Side-chain variation in a minibinder against a phospholipase D-like protein

The target was a phospholipase D-like domain-containing protein from Gammaproteobacteria.

Target sequence: MTTRRIFKSRTSRQAEIQDVLCGLLTAEVIRPSSTLWLVSPWVTDLDLLDNRAGNFDFLEPAWGRRKVQITEMLTRMLVNGGHLKLVTNCDAHNARFLRHLHQRAEAYGVCERLSVLQKEKLHTKGILGEHYYLHGSMNLTLGGVEINDEQINLSIDRQSIAEAMLTFRKHYSAIDDNSGGEQ

Starting minibinder sequence: GLDVLVVLLSEKNGKKSIYAFFDDNPDYTEEDVKDYEIVSAKRLYSEQEDEGEVFYIMILRKR

In silico complex, binder last:
Amino acid sequence: MTTRRIFKSRTSRQAEIQDVLCGLLTAEVIRPSSTLWLVSPWVTDLDLLDNRAGNFDFLEPAWGRRKVQITEMLTRMLVNGGHLKLVTNCDAHNARFLRHLHQRAEAYGVCERLSVLQKEKLHTKGILGEHYYLHGSMNLTLGGVEINDEQINLSIDRQSIAEAMLTFRKHYSAIDDNSGGEQ
Amino acid sequence: GLDVLVVLLSEKNGKKSIYAFFDDNPDYTEEDVKDYEIVSAKRLYSEQEDEGEVFYIMILRKR
């Protein structure tokens, strides 16, 4: 029916967003969305899942007893059958994240499940999976969340998710210019 | 059956309920969660705290 607001801006908000992102990406590792959209002007390969104590060995033993980066979690999602559509701006800041992601995906032979588009301006932004849409009236910087106003929303209703999927497909259709690779 | 679940839990007036399942739709219910142990629970500080509702994002593992 309507979007439900889960949390709003506070002084400790970056840690809360990282905790949400960690949970959502953990869900994607376990059972990937058919397509996961990550639309963020800036991306940083932050250490996201803290496995130094081994509490998450059951997710992927090969990660080992250390902190796990966002691109490692995304790559595991790709290996497990998910598809990622990543949209960023053209800022050189993004180069390291993109290089890490491409290198990891190539090492596992899953680059065909990864699509990347860089645009000067991003319209609708957020993290959109099969069962959730994380968005807000703030600029999200994946991996280094930038909070510029008071609100982030986590939508879980099917109608809002479906509408967001149509909007993302419309706004970022250029990401599918290689759609002949749907084989 | 998944070995791991990710859920959003709501707590209000001392009562806990599952607000969302992120890694399985449509067949899981709150009764199924009883077969799982908590691996991670992170409190989300939100405006709903002023209404007495607290959210947690939780990672659960099958016992």
């Amino acid at each position: 029916m309507t979007t439900r607001r889960i949390f709003k801006s506070r002084t400790s908000r970056q840690a809360e967003i990282q905790d949400v992102l960690c949970g959502l990406l953990t869900a994607e590792v376990i059972r990937p969305s058919s397509t996961l959209w990550l639309v963020s002007p800036w991306v940083t390969d932050l250490d996201l899942l803290d496995n130094r104590a081994g509490n998450f060995d059951f997710l992927e033993p090969a990660w080992g007893r250390r902190k796990v980066q966002i691109t490692e979690m995304l790559t595991r999602m790709l290996v497990n059958g998910g598809h990622l559509k990543l949209v960023t701006n053209c800022d050189a800041h993004n180069a390291r994240f993109l290089r890490h992601l491409h290198q990891r995906a190539e090492a596992y032979g899953v680059c065909e499940r990864l699509s990347v588009l860089q645009k000067e301006k991003l319209h609708t932004k957020g993290i959109l999976g099969e069962h959730y849409y994380l968005h807000g009236s703030m600029n999200l910087t994946l991996g280094g969340v930038e909070i510029n106003d008071e609100q982030i929303n986590l939508s879980i209703d099917r109608q809002s998710i479906a509408e967001a999927m149509l909007t993302f497909r419309k706004h970022y259709s250029a990401i599918d210019d290689n759609s002949g690779g749907e084989q | 059956g998944l070995d791991v679940l990710v859920v959003l839990l709501s707590e209000k007036n001392g009562k806990k309920s599952i607000y969302a399942f992120f890694d399985d739709n449509p067949d899981y219910t709150e009764e199924d969660v009883k077969d799982y142990e908590i691996v991670s629970a992170k409190r989300l500080y939100s405006e709903q705290e002023d209404e007495g509702e607290v959210f947690y994002i939780m990672i659960l593992r099958k016992r």

All structures and binding effects described here were computed, and none was measured experimentally.

The first trial, L8Q in the binder's first strand, was predicted to be neutral. The leucine had lain against target I6, whereas the more polar glutamine only grazed target L154. Elsewhere, binder F22 and D24 lost contacts, while binder F21 met target L24 and L154 and binder Y19 hydrogen-bonded to the backbone of target H131. These shifts may have offset one another, and the starting design remained the incumbent.

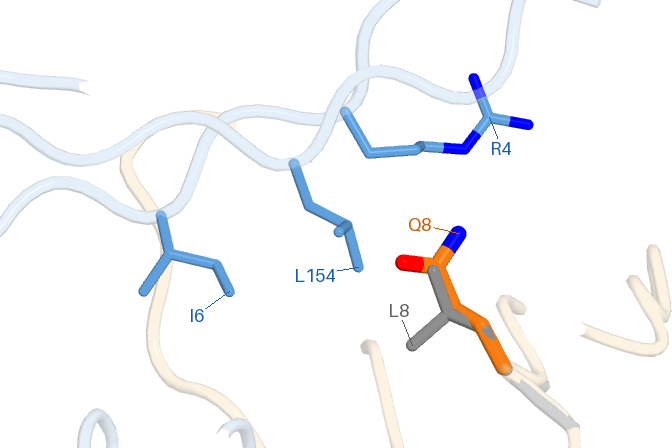
L8Q near target R4, I6 and L154, with the old side chain in gray, the new one in orange and target residues in blue. Only one of the repeated predictions is pictured each time, with dashes for its possible hydrogen bonds; only those that persist from model to model count as bonds in the text.

In trial 2, the loop mutation Y45R ranked better and was carried forward. The tyrosine had rested against target E16 and hydrogen-bonded to it through the binder backbone. Arginine kept contact with E16 and formed a salt bridge to it, suggesting that a flexible, positively charged side chain suited this acidic helix residue better than an aromatic ring.

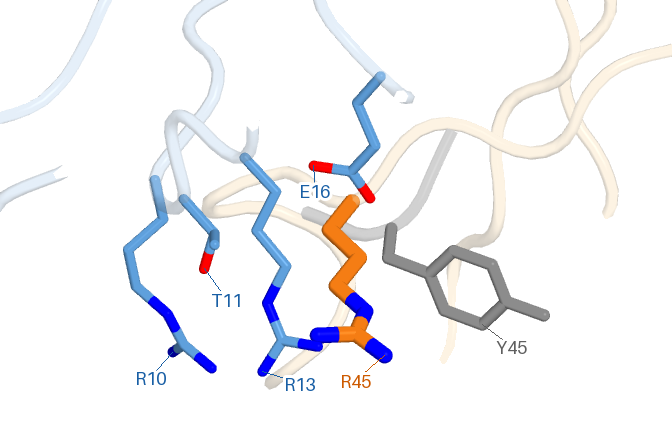
Y45R with target R10, T11, R13 and E16.

Trial 3, I57E in the fourth strand, was predicted to be deleterious and was discarded. Both side chains touched the helical target residues V20 and G23, which offer a carboxylate no charged partner. The cost of removing water from that charge probably explained the result, which came despite a new salt bridge between binder K42 and target D19.

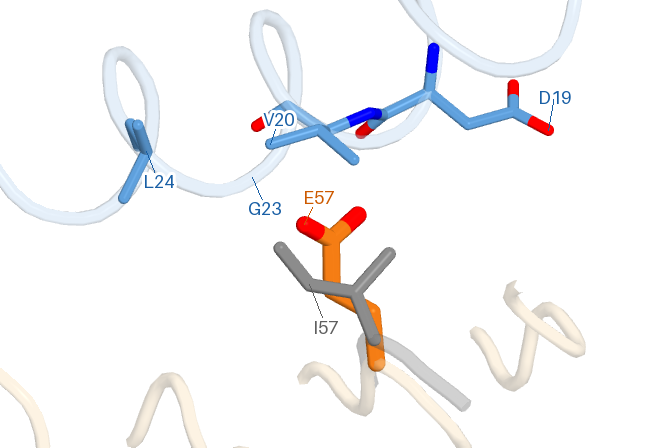
I57E beside target D19, V20, G23 and L24.

Y19D, in the second strand, left predicted binding about the same in trial 4 and was not retained. Aspartate preserved the tyrosine's contact with target I156 and added a salt bridge to target R5. Binder S17 also hydrogen-bonded to R5, and binder F21 reached target L154 and I156. The new interactions may simply have compensated for the missing ring.

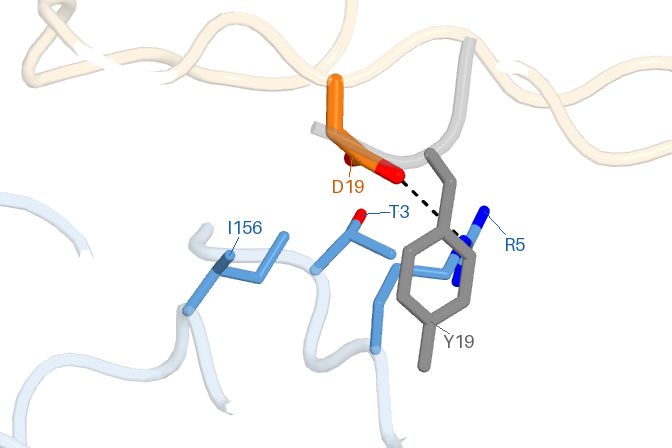
Y19D near target T3, R5 and I156, with the old binder superimposed on the new pose.

In trial 5, R45S ranked level with the incumbent, which kept its arginine. Serine replaced the salt bridge to target E16 with a hydrogen bond, and binder I57 gained contact with target D19. A positive charge therefore seemed unnecessary here, and the earlier gain may have come from offering E16 a suitable polar partner or from removing the tyrosine.

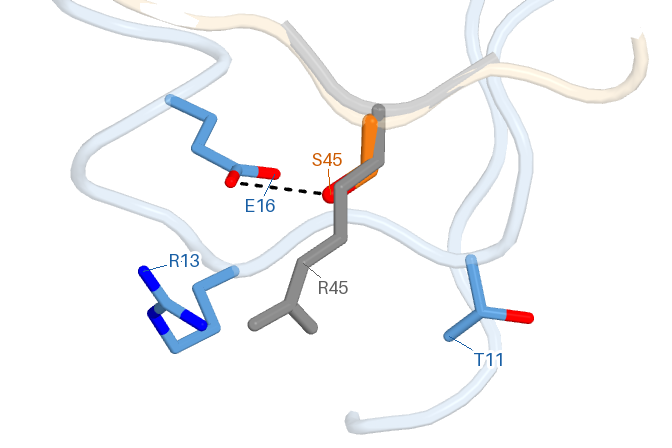
R45S with target T11, R13 and E16.

Trial 6 placed R61M in the fourth strand and was predicted to be neutral. Methionine leaned on the ring of target F58 as arginine had, implying that this contact depended on the long aliphatic part of the side chain more than on its charge. Binder R61 was kept.

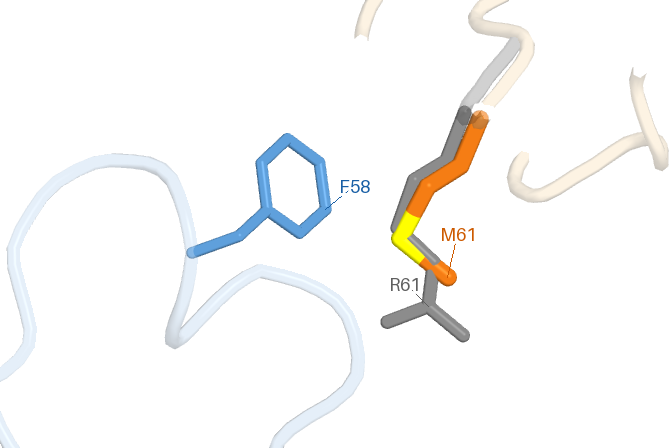
R61M next to target F58.

V4L, in the first strand, made no appreciable difference to the ranking in trial 7 and was set aside. Valine had contacted target I30 and F58, while the longer leucine contacted I30 and L59. One hydrophobic neighbor was thus exchanged for another, with no evident return on the added bulk.

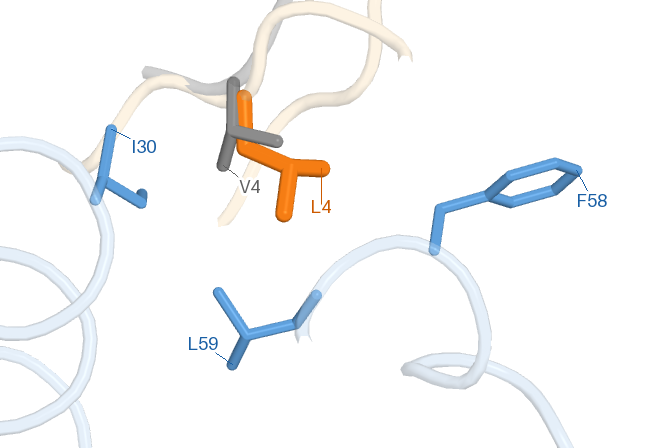
V4L among target I30, F58 and L59.

At the same position, V4A was favored by the calculation in trial 8 and joined Y45R in the incumbent. Alanine touched target I30 and F58 just as valine had, so the contacts did not explain the gain. A methyl group may have fitted more easily, although the tolerance of leucine argued against simple overcrowding.

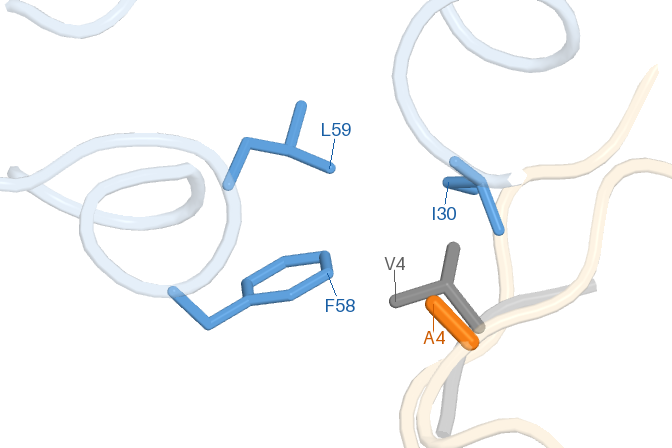
V4A among target I30, F58 and L59.

With V6W, further along the first strand, predicted binding was far weaker in trial 9, and the mutation was rejected. Valine had fitted against G23, T26 and A27 on the target helix. Tryptophan hydrogen-bonded to the G23 backbone but lost T26, and binder V39, R45 and I57 lost their packing against target F58, E16 and G23, respectively. The large indole probably wedged the sheet away from the helix, a disturbance that a new salt bridge from binder K42 to target D19 did not make up for.

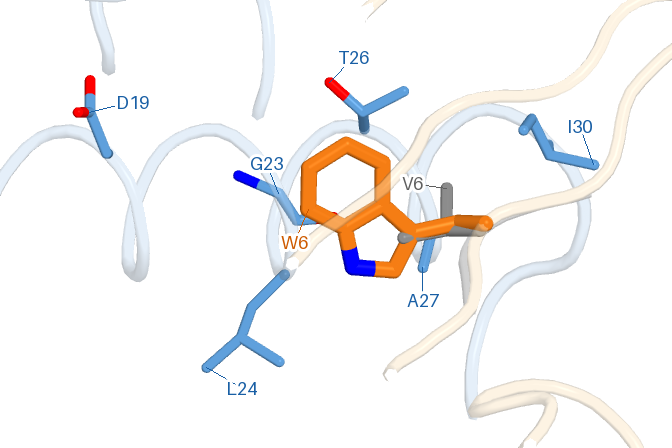
V6W with target D19, G23, L24, T26, A27 and I30.

Trial 10, V39R in the third strand, was neither favored nor disfavored, so valine stayed. Arginine maintained the contacts with target F56 and F58 and exchanged packing against target N55 for a hydrogen bond to its backbone. Its aliphatic stem apparently served this aromatic loop about as well as valine did.

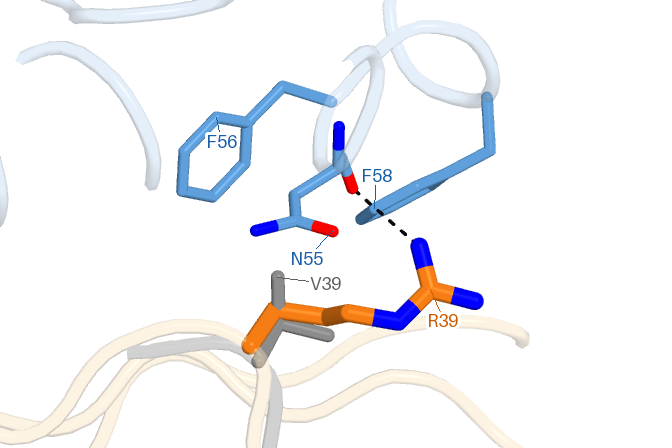
V39R beside target N55, F56 and F58.

The loop mutation F22N was predicted to boost binding in trial 11, and the incumbent became V4A+F22N+Y45R. Phenylalanine had lain against target R31, with its backbone hydrogen-bonded to target H131, whereas asparagine sat against target A27. The backbone of binder D23 now bonded to H131, and binder Y19 gained contact with H131 and a hydrogen bond to the backbone of target I156. The smaller, polar residue may have helped mainly by letting its neighbors settle against the target.

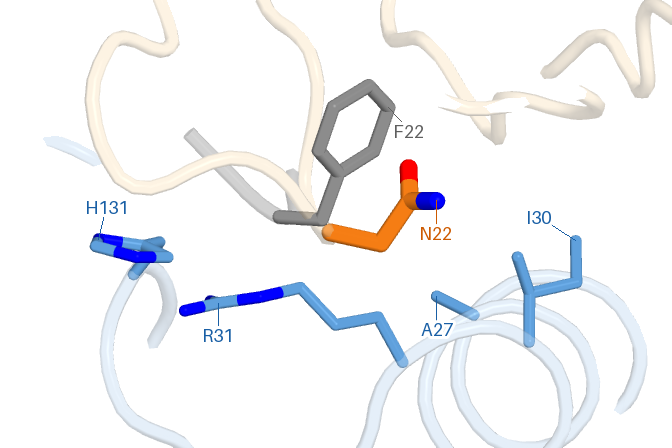
F22N with target A27, I30, R31 and H131.

In trial 12, V6T was predicted to be neutral and was not adopted. Threonine stayed against target G23 and A27 and hydrogen-bonded to their backbone, but gave up valine's contact with target T26. Since threonine closely matches valine in shape, the contrast with tryptophan suggested that size mattered more here than strict hydrophobicity.

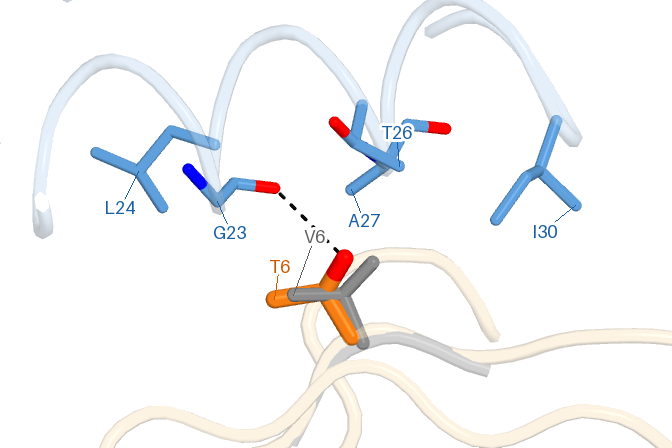
V6T with target G23, L24, T26, A27 and I30.

The charge reversal E47R, in the binder's second helix, ranked alongside the incumbent in trial 13. Glutamate had made no persistent contact in the incumbent, whereas arginine touched target K8 and Q151, forming a main-chain hydrogen bond with the former and a further bond to the latter. Binder R45 and Q48 also gained hydrogen bonds to the target backbone. Such polar contacts may have done little more than replace bonds to water, and E47 was retained.

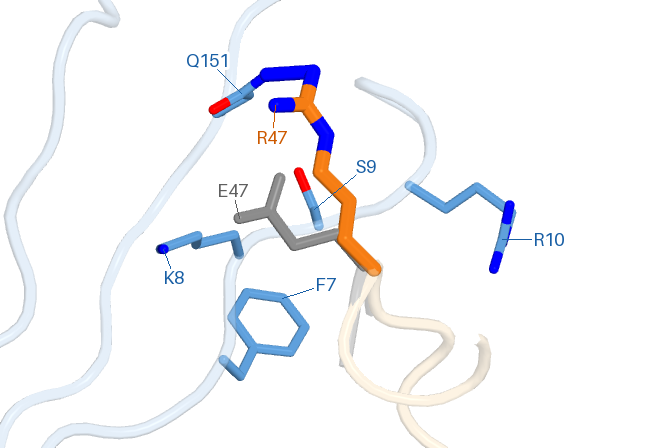
E47R near target F7, K8, S9, R10 and Q151.

Trial 14 repeated R45S in the newer background, and predicted binding was again essentially unchanged. Both residues hydrogen-bonded to target E16 through their own backbone, an interaction that needs no particular side chain. Binder S46 gained a backbone hydrogen bond to target R10, while binder L2 parted from target R31. Arginine remained in place.

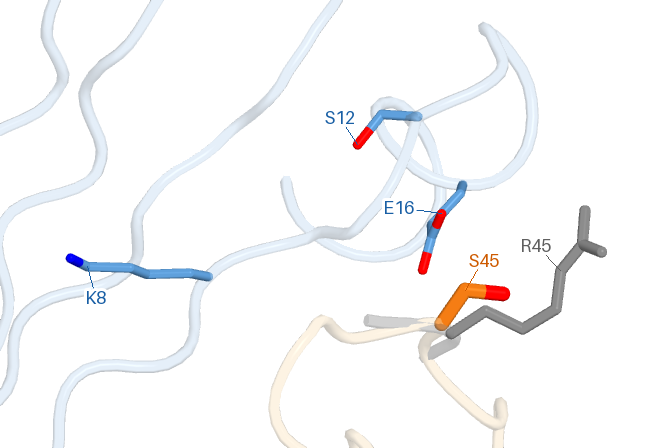
R45S with target K8, S12 and E16.

I59L, in the fourth strand, ranked neither better nor worse in trial 15 and was not kept. Leucine preserved the isoleucine's contacts with target T26 and F56 and also reached target F58. Meanwhile, binder L2 moved from target R31 to I30, and binder I57 lost target V20. The two isomers seemed to offer comparable ways of covering this largely nonpolar patch.

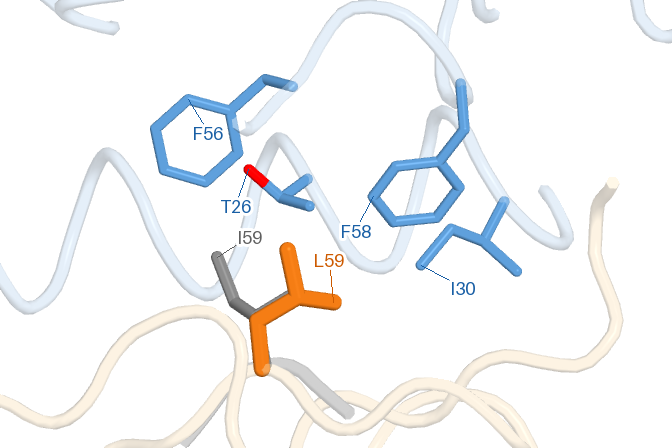
I59L among target T26, I30, F56 and F58.

In trial 16, the loop mutation D27L was predicted to be neutral, leaving the incumbent unchanged. Aspartate had lacked a stable partner, and leucine found target M1, while binder I57 again lost target V20. Chain termini are often mobile, so a hydrophobic contact there may have been worth little.

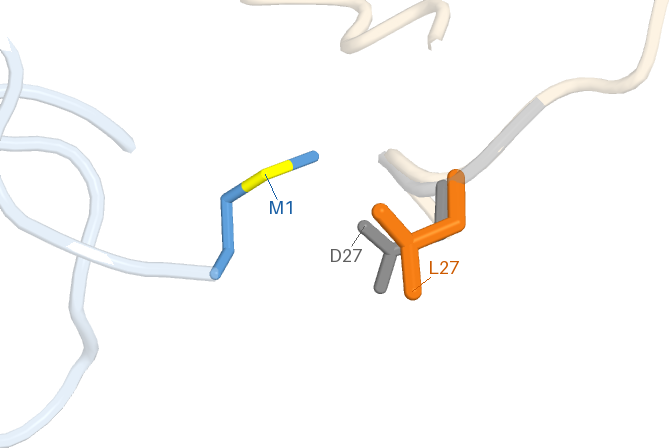
D27L next to target M1.

The best design overall was V4A+F22N+Y45R, which ranked far better than the starting design and had a confidently predicted interface.

Final sequence: GLDALVVLLSEKNGKKSIYAFNDDNPDYTEEDVKDYEIVSAKRLRSEQEDEGEVFYIMILRKR

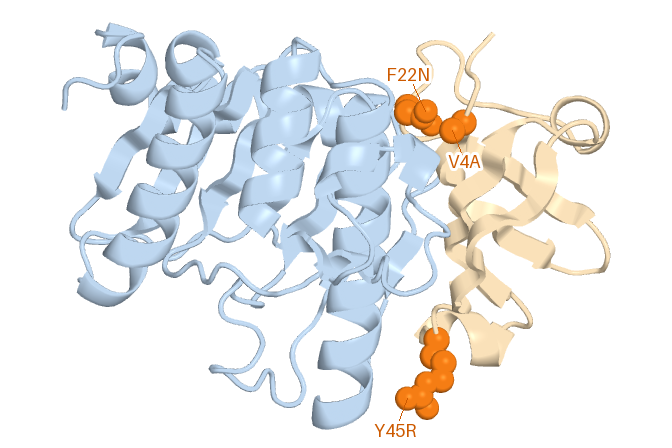
The final complex, with the target in pale blue, the binder in pale orange and the side chains changed by V4A+F22N+Y45R as orange spheres.

Taken together, the predictions favored a compact, mostly nonpolar sheet face against the target helix bearing V20, G23, T26, A27 and I30. On the binder, this meant alanine at position 4, a small branched residue such as valine or threonine at 6, and isoleucine over glutamate at 57. Binder positions 39, 59 and 61 covered the target loop containing F56 and F58, and accepted each of the alternatives tried, all of which retained aliphatic surface.

Around this core, the calculation preferred polar residues to aromatic ones at two binder loop positions: asparagine at 22, and arginine or serine at 45, facing target E16. In the final model, binder Y19, D23 and D24 hydrogen-bonded to target H131, D24 paired with target R31, and binder F21 lay against target L24, Y132 and L154, although of these binder residues only Y19 was varied. Extra contacts from binder positions 27 and 47 brought no predicted benefit. The features to avoid, according to the predictions, were a bulky side chain at binder position 6 and a negative charge at 57, both where the sheet met the target helix at G23.